Researcher: The target is a PAAR domain-containing protein, or possibly one domain of it: MIHTDEPIMARLGDITDHGGKIVEATPDLTDEGISIALDGHLVACPRCGGKYPIIASGRRRHNGKRIAYIGDITTCGATLVRA

The starting binder is a nanobody, numbered sequentially along its chain: QVQLQESGGGLVQAGGSLRLSCAASGSLSDIRHMGWYRQAPGKEREFVAGILSSGSTYYADSVKGRFTISRDNAKNTVYLQMNSLKPEDTAVYYCAVVKLRSGGSDSPYLGKDIYWGQGTQVTVSS

Computed backbone of the complex, before any changes:
Amino acid sequence: MIHTDEPIMARLGDITDHGGKIVEATPDLTDEGISIALDGHLVACPRCGGKYPIIASGRRRHNGKRIAYIGDITTCGATLVRA
Amino acid sequence: QVQLQESGGGLVQAGGSLRLSCAASGSLSDIRHMGWYRQAPGKEREFVAGILSSGSTYYADSVKGRFTISRDNAKNTVYLQMNSLKPEDTAVYYCAVVKLRSGGSDSPYLGKDIYWGQGTQVTVSS
């Protein structure tokens, strides 16, 4: 379980506790050169079969969409964790 | 703070149809997602279908083209229309709601709460 005390933005290629991976992120916002994931961006999930949007919790919005953080979930119930 | 009541389950022959309902009550502001999950005996709970607050819908690959999720905002109810049912669809079906907590923290992100119904049995005989 990750209920992190430090805010870590989710990025392209970060993984989930279902063994999935974030496969969609915005190219115009990066963290250490890696694109940041936003609300509705897709996570490929091998356990659930298919791709599922992130339910992002960020207070800050980029292009009208909340920024996703480690600890956020996807609609299939996976939790974003650090790669 | 959110109560979920599923209904509409039952016994049906393969190829048949059922419509599940999930009525939400209680503190319903800030709901971001409502969805259906299922759990068959000896298996882990798996995602079936969901609807975001925007109205966008999404489905597990195993049910695409057969199941349709919809929402009646006036009744705070989501529905799952299940067509062309197969024995593999036999499971307890659970409704779930994801809320983001509103209100004031200095944290850059909102808290989240997940609420579950008690489930409704769907049995598909061959």
């Amino acid at each position: 379980m990750i209920h992190t005390d430090e805010p870590i933005m989710a990025r392209l290629g970060d993984i989930t506790d279902h063994g999935g991976k974030i496969v969609e992120a915005t190219p115009d916002l990066t963290d250490e050169g890696i694109s940041i994931a936003l609300d509705g961006h897709l996570v490929a999930c091998p356990r659930c079969g298919g791709k599922y949007p992130i339910i992002a919790s960020g207070r800050r919005r980029h292009n009208g969409k909340r920024i996703a953080y480690i600890g956020d979930i996807t609609t299939c119930g996976a939790t974003l964790v650090r790669a | 703070q959110v109560q979920l009541q599923e209904s509409g389950g039952g016994l049906v022959q393969a190829g048949g149809s059922l419509r599940l309902s999930c009525a939400a009550s209680g503190s319903l502001s800030d709901i971001r997602h409502m969805g259906w999950y299922r759990q068959a005996p000896g298996k882990e709970r798996e995602f079936v279908a969901g609807i975001l607050s925007s109205g966008s819908t999404y489905y597990a690959d195993s049910v695409k083209g057969r199941f349709t999720i919809s929402r009646d905002n006036a009744k705070n109810t989501v529905y799952l229309q299940m067509n062309s049912l197969k024995p593999e669809d036999t499971a307890v079906y659970y409704c779930a709601v994801v809320k983001l907590r509103s209100g004031g923290s200095d944290s850059p992100y909102l808290g989240k709460d997940i609420y579950w119904g008690q489930g409704t049995q769907v049995t598909v005989s061959s």

Modeller: Every structure and every effect on binding here is a computational prediction, not a measurement.

Researcher: The first mutant swaps binder arginine 32 to leucine in CDR1. The arginine forms a salt bridge with target Asp39, rests on Ile55 and lies near the like-charged Arg66. Would that be expected to raise or lower binding?

Modeller: Raise it, most likely, so this becomes the reference. The pose shifts, and leucine lies against target Ile55, Ser57 and Arg66. Binder Tyr58 gains a hydrogen bond to target Gly40, and binder Lys112 a salt bridge to target Asp72. Relieving charge repulsion probably outweighs losing the original bridge.

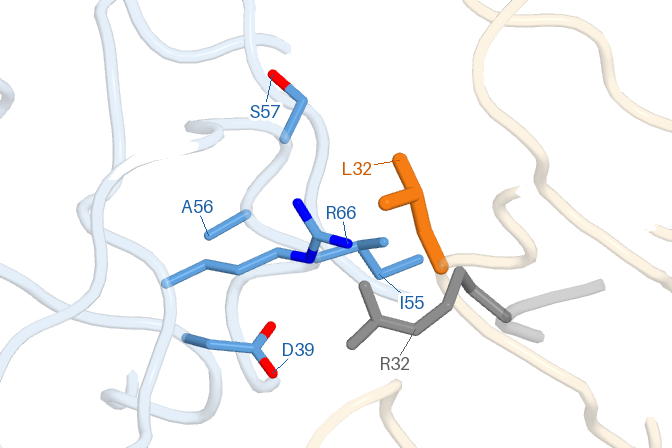
Arginine 32 to leucine near target Asp39, Ile55 and Arg66, with the old side chain gray, the new one orange and target residues blue. Here and below, any dashes link polar atoms that lie close in one sampled model; the discussion ignores those that don't recur across predictions.

Researcher: In CDR2, take leucine 52 to aspartate with serine 56 to phenylalanine. The leucine contacts target Asp39 and Ile55; the serine has no lasting contact. Gain or loss?

Modeller: A large predicted loss, with no reliable pose. Aspartate might be repelled by target Asp39, but this pair can't separate the swaps.

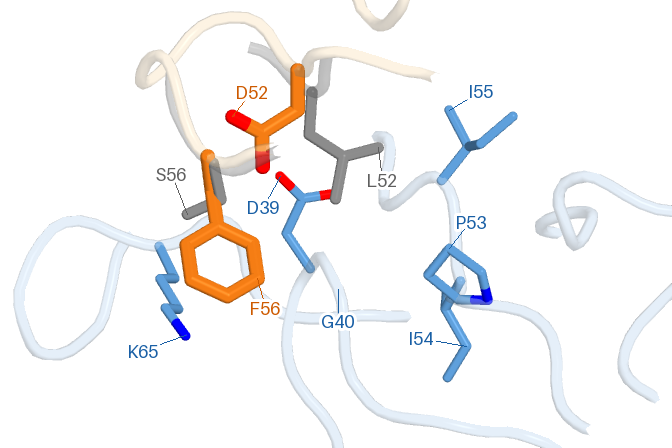
Leucine 52 to aspartate and serine 56 to phenylalanine, overlaid on the reference pose near target Asp39 and Ile55.

Researcher: Tyr58 in CDR2 touches target Gly40 and Pro53, and hydrogen-bonds to the Gly40 backbone. Up, down or flat after tyrosine 58 to isoleucine?

Modeller: Down, in the prediction. Isoleucine keeps the Pro53 contact but loses Gly40. A flat ring with a polar group may suit this spot better than a branched chain.

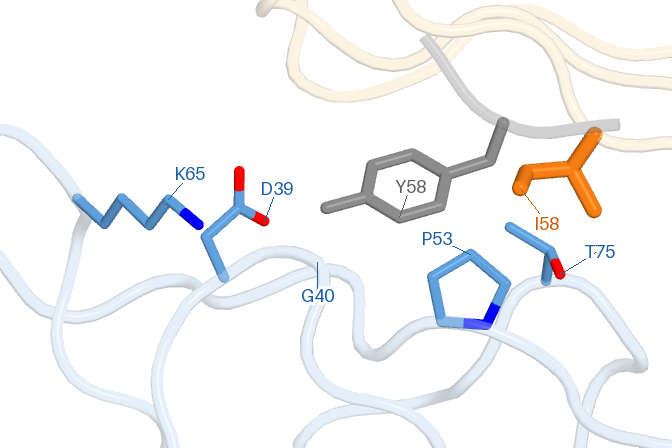
Tyrosine 58 to isoleucine beside target Gly40 and Pro53.

Researcher: What about serine 29 to phenylalanine in CDR1 with lysine 112 to phenylalanine in CDR3? The serine has no regular contact. The lysine touches target Ser57, hydrogen-bonds to the Gly71 backbone and pairs with Asp72.

Modeller: That most likely lowers binding. Binder Phe29 finds no steady partner, while Phe112 lies on target Ser57, Asp72 and Ile73 without the lysine's polar bonds. Binder Leu32 and Leu52 also lose contacts. Either swap could be responsible.

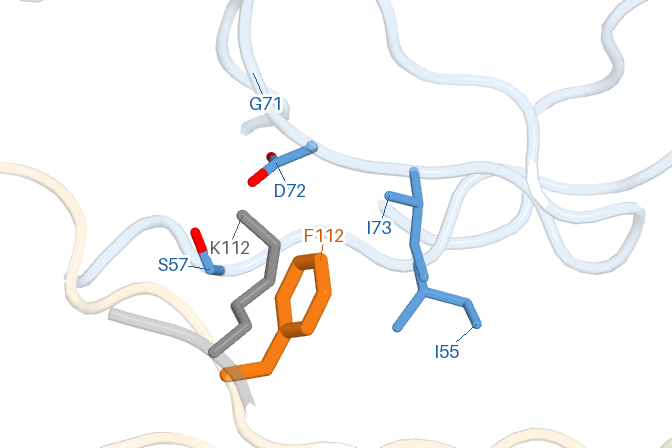
Lysine 112 to phenylalanine near target Ser57, Gly71, Asp72 and Ile73.

Researcher: Ser53 in CDR2 only grazes target Asp39 and Arg66. Is serine 53 to threonine a gain or a loss?

Modeller: A large loss, as modelled. Threonine holds no contact, binder Leu32 leaves target Arg66, and binder Leu52 leaves target Ile55. The serine's faint contacts don't explain so large an effect; perhaps the loop has no room for an extra methyl group.

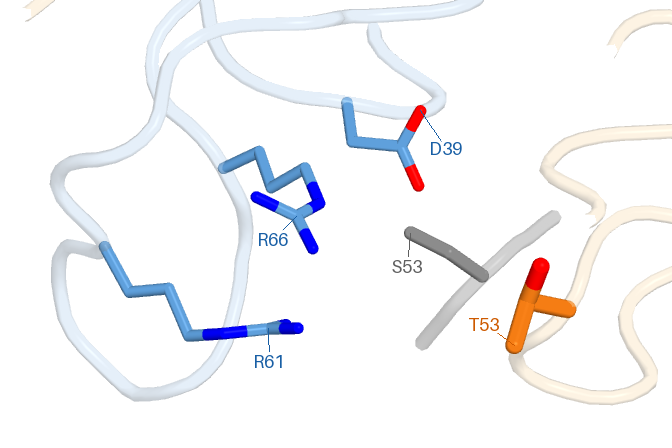
Serine 53 to threonine near target Asp39, Arg61 and Arg66.

Researcher: Take binder leucine 52 to histidine with serine 53 to asparagine. The leucine sits on target Asp39 and Ile55, and the serine brushes Asp39 and Arg66. Which way does binding go?

Modeller: Down, by the calculation. Histidine keeps the leucine's partners, but asparagine has none, and binder Leu32 loses target Ser57 and Arg66. Added polarity at 52 or added bulk at 53 could be the cause.

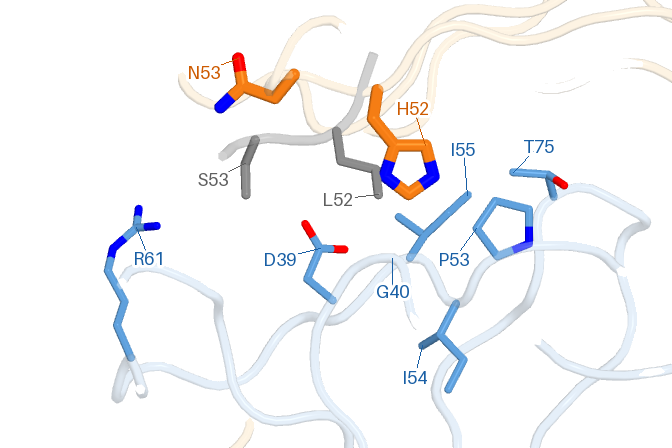
Leucine 52 to histidine and serine 53 to asparagine near target Asp39, Ile55 and Arg61.

Researcher: Would binder leucine 52 to phenylalanine, at that same Asp39 and Ile55 patch of the target, raise or lower binding?

Modeller: Neither; it would likely leave binding about unchanged, and leucine stays. The ring keeps both partners and reaches target Gly40 and Pro53. Covering Ile55 with a nonpolar group may be enough, with extra contact adding little.

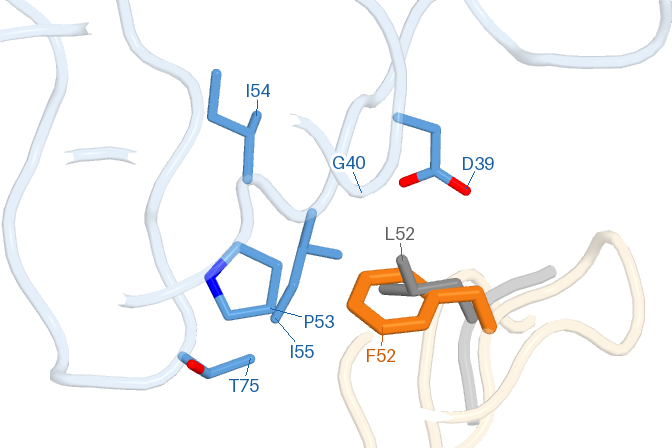
Leucine 52 to phenylalanine among target Asp39, Gly40, Pro53 and Ile55.

Researcher: And binder leucine 52 to valine, a shorter side chain facing target Asp39 and Ile55?

Modeller: A predicted loss. Valine only skims Asp39 and no longer meets Ile55. It is nonpolar, but apparently lacks the reach.

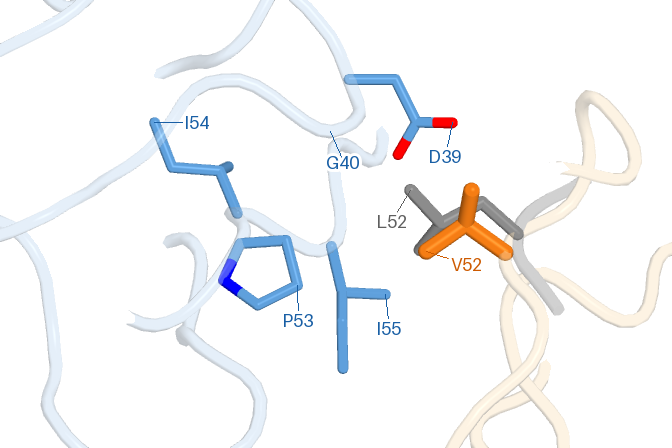
Leucine 52 to valine near target Asp39 and Ile55.

Researcher: Next is serine 53 to arginine with tyrosine 109 to methionine in CDR3. The serine grazes target Asp39 and Arg66; the tyrosine lightly touches target Thr4, Glu6, Ser57 and Ile70 through Asp72. Up, down or flat?

Modeller: Sharply down, in the model. Methionine settles on target Pro7, Tyr69 and Gly71, but arginine finds no partner, and binder Leu32 and Leu52 lose contacts. The threonine result makes position 53 a suspect, though neither swap is isolated.

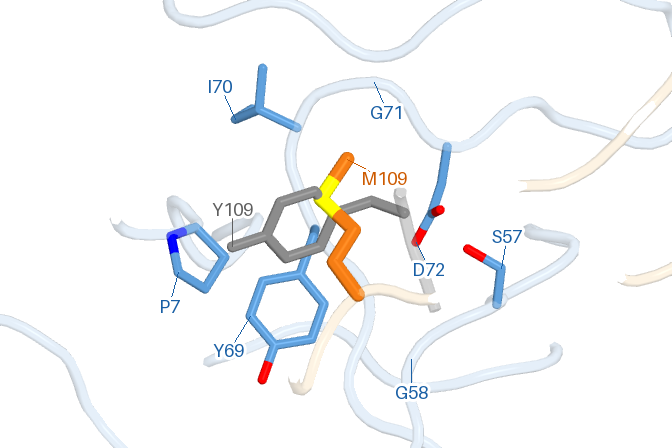
Tyrosine 109 to methionine near target Pro7, Tyr69 and Gly71, with the old binder overlaid on the new pose.

Researcher: Leu100 in CDR3 makes only glancing contact with target Ser57 and Arg66. What would leucine 100 to proline do to binding?

Modeller: It would likely leave it much the same, so the reference stands. Proline has no steady contact, and the rest of the interface holds. The leucine seems to contribute little.

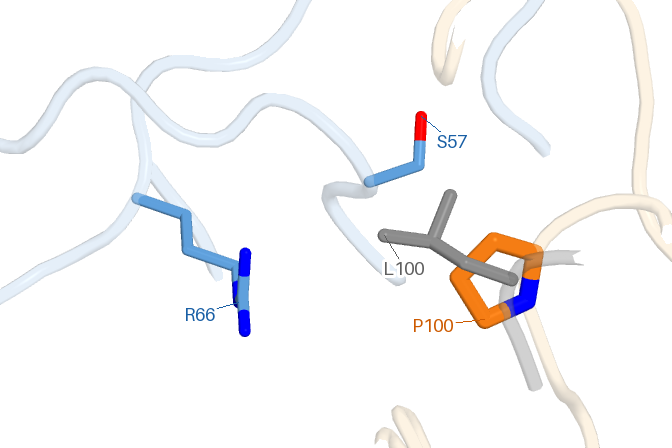
Leucine 100 to proline near target Ser57 and Arg66.

Researcher: Binder leucine 52 to isoleucine keeps the size of the residue touching target Asp39 and Ile55. Gain or loss?

Modeller: A computed loss. Isoleucine keeps Asp39 but misses Ile55, and a new hydrogen bond from binder Ser53 to target Asp39 doesn't compensate. Like valine, it branches next to the backbone, so shape probably matters as well as size.

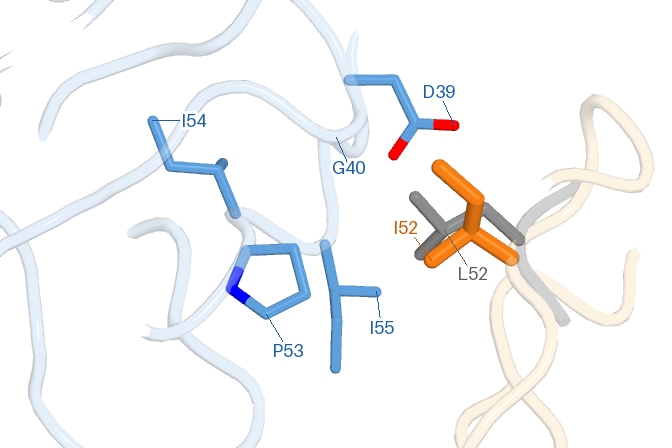
Leucine 52 to isoleucine near target Asp39 and Ile55.

Researcher: How about binder leucine 32 to tyrosine with leucine 52 to lysine? Both leucines touch target Ile55; the first also meets Ser57 and Arg66, the second Asp39.

Modeller: Predicted binding goes far down, and no trustworthy pose emerges. Putting bulk and charge around Ile55 together may spoil the fit, but there are no contacts to confirm that.

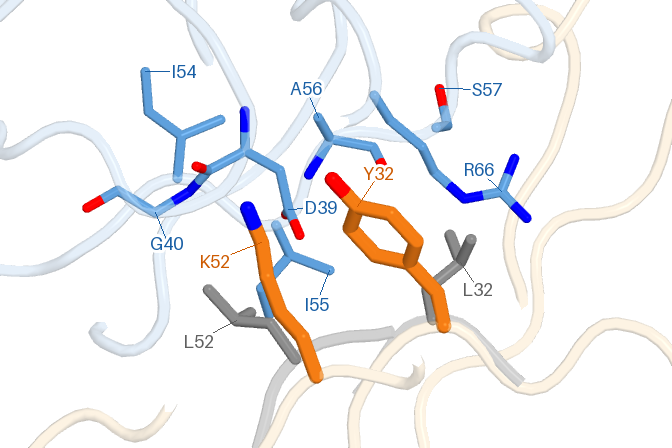
Leucine 32 to tyrosine and leucine 52 to lysine, overlaid on the reference pose near target Asp39, Ile55 and Arg66.

Researcher: Would binder leucine 52 to aspartate on its own, again facing target Asp39 and Ile55, raise or lower binding?

Modeller: Lower it, most likely. Aspartate loses both partners, as might be expected of a short acid facing another acid and a hydrocarbon. The drop is smaller than when it came with Phe56, suggesting that swap added harm of its own.

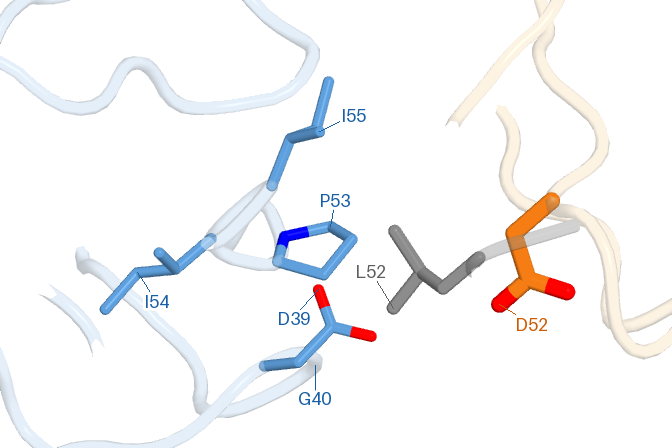
Leucine 52 to aspartate near target Asp39 and Ile55.

Researcher: Is binder serine 53 to leucine, replacing the light touch on target Asp39 and Arg66, a gain or a loss?

Modeller: A large predicted loss. The new leucine has no lasting contact, and binder Leu32 and Leu52 lose partners. Every mutant with a larger residue here has fared worse, so serine may be needed for the loop's shape or fit.

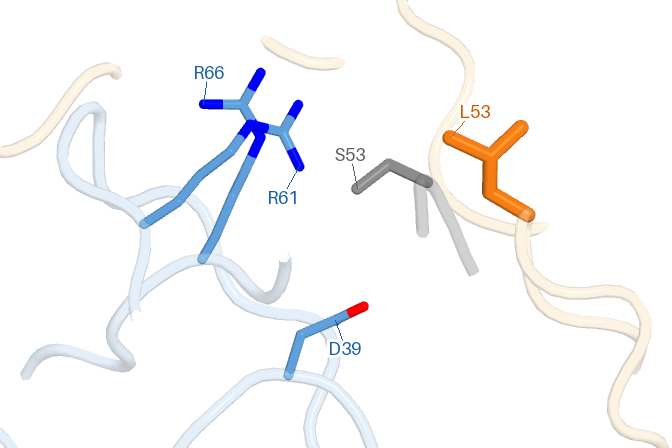
Serine 53 to leucine near target Asp39, Arg61 and Arg66.

Researcher: Now histidine 33 to tyrosine in CDR1 with serine 105 to tyrosine in CDR3. The histidine rests on target Ile55 and Thr75; the serine has no consistent contact. Up, down or flat?

Modeller: Up, in the prediction, and both swaps enter the reference. Binder Tyr33 keeps the same partners, Tyr105 has no steady contact, and Lys112 loses its salt bridge to target Asp72. The larger ring at 33 may cover Ile55 better, but the contacts don't explain the gain, and neither swap can claim it alone.

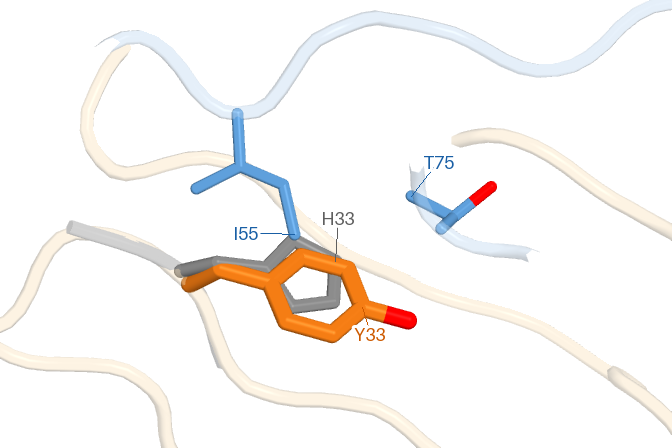
Histidine 33 to tyrosine beside target Ile55 and Thr75.

Researcher: Binder Lys112 now touches target Asp72 and Ile73 and hydrogen-bonds to the Gly71 backbone. Would lysine 112 to phenylalanine alone raise or lower binding?

Modeller: Raise it, most likely, making this the reference. The ring lies across target Ser57, Asp72 and Ile73. The backbone of binder Ser107, Pro108 and Leu110 gains hydrogen bonds to target Arg59 and Ser57, though binder Tyr58 loses its bond to target Gly40. With the salt bridge already gone, a nonpolar ring may be the better fit. The earlier loss with this swap could reflect Phe29 or the different background.

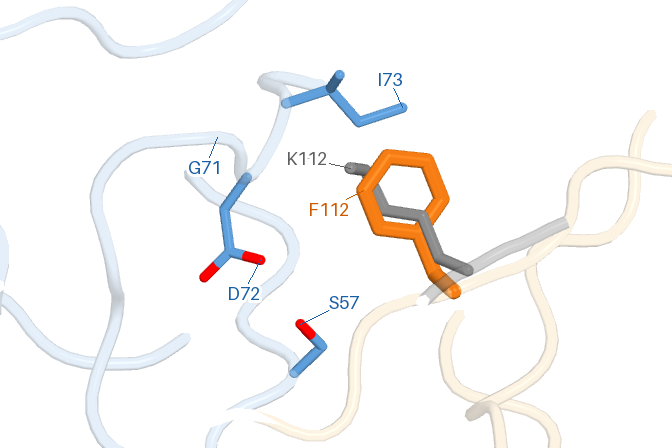
Lysine 112 to phenylalanine near target Ser57, Gly71, Asp72 and Ile73.

Researcher: Binder Tyr109 now rests on target Pro7 and Tyr69 and hydrogen-bonds to Asp72. Gain or loss for tyrosine 109 to asparagine?

Modeller: Neither one, as computed, so tyrosine stays. Asparagine keeps only Tyr69, and several binder contacts with target Ser57 lapse. The ring seems less important than its contacts suggest.

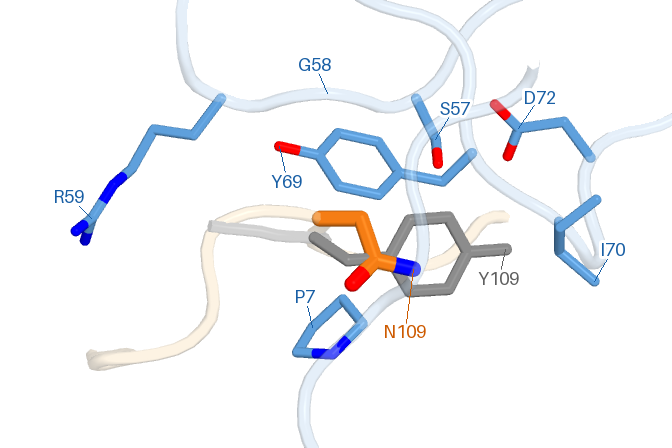
Tyrosine 109 to asparagine near target Pro7, Tyr69 and Asp72.

Researcher: Pro108 in CDR3 also touches target Pro7 and Tyr69, and its backbone bonds to that of Arg59. Which way after proline 108 to tyrosine?

Modeller: Flat, in the model, and proline is kept. Tyrosine retains only Pro7, and several CDR3 backbone bonds to target Ser57 and Arg59 disappear. Binder Leu32 regains target Arg66 and binder Tyr58 regains target Gly40, which may offset that.

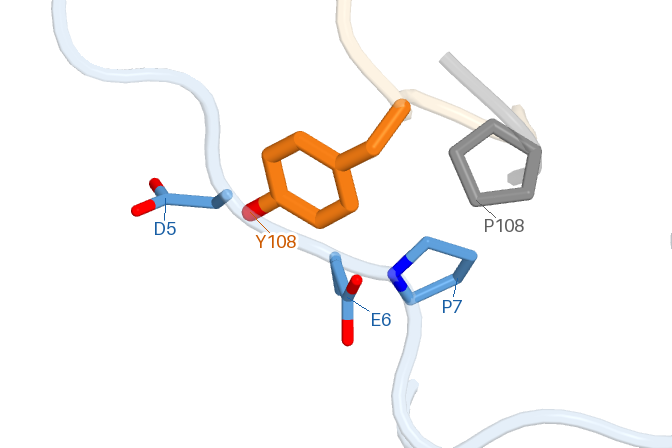
Proline 108 to tyrosine near target Asp5, Glu6 and Pro7, with the old binder overlaid on the new pose.

Researcher: Binder Tyr58 now touches just target Pro53. What would tyrosine 58 to histidine do?

Modeller: It would likely leave binding about unchanged, so the reference stands. Histidine keeps the Pro53 contact. Another flat, polar ring may serve where isoleucine didn't, although those swaps were made in different references.

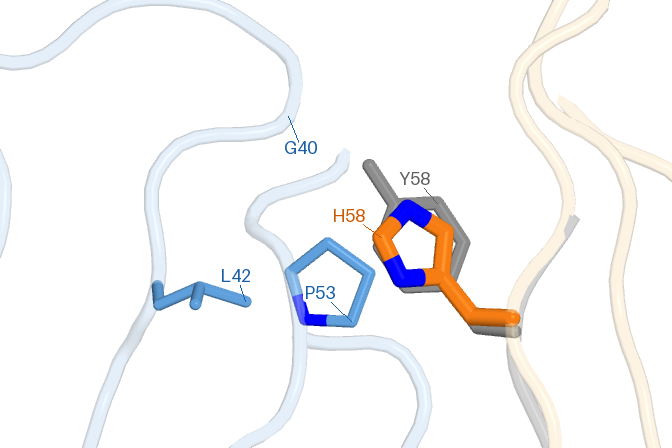
Tyrosine 58 to histidine near target Gly40, Leu42 and Pro53.

Researcher: Which design is best overall?

Modeller: The one combining arginine 32 to leucine, histidine 33 to tyrosine, serine 105 to tyrosine and lysine 112 to phenylalanine. It has a confidently modelled interface and is predicted to bind far better than the start: QVQLQESGGGLVQAGGSLRLSCAASGSLSDILYMGWYRQAPGKEREFVAGILSSGSTYYADSVKGRFTISRDNAKNTVYLQMNSLKPEDTAVYYCAVVKLRSGGYDSPYLGFDIYWGQGTQVTVSS

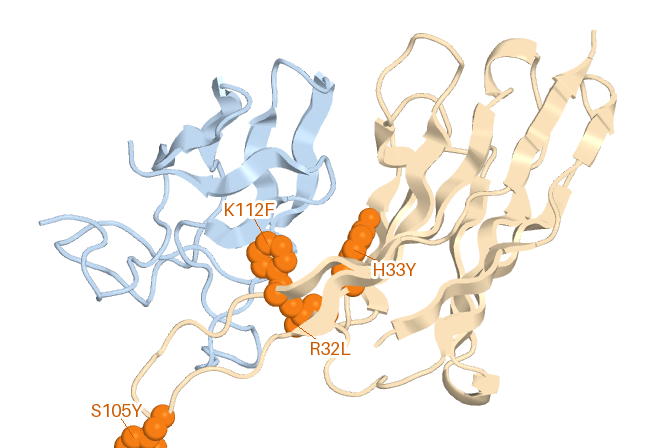
The final complex, with the target pale blue, the binder pale orange and side chains that differ from the start as orange spheres.

Researcher: So what does this target want from a binder?

Modeller: The predictions favor nonpolar cover for target Ile55, supplied by binder Leu32, Tyr33, Leu52 and Val98. They prefer leucine to arginine at 32, and leucine or phenylalanine at 52. Binder Phe112 and Ile114 cover target Ile73, and a ring at binder 58 rests on target Pro53. Framework Tyr37 and Phe47 meet target Thr75, while the CDR3 backbone hydrogen-bonds to target Ser57 and Arg59. Binder Tyr33 and Tyr105 are supported only as a pair, and positions 100, 108 and 109 each tolerate the single swap tried.

The predictions argue against anything larger than serine at binder 53, against aspartate, valine or isoleucine at 52, and against isoleucine at 58. They also give little reason to protect the salt bridges to target Asp39 and Asp72, since the best design has neither.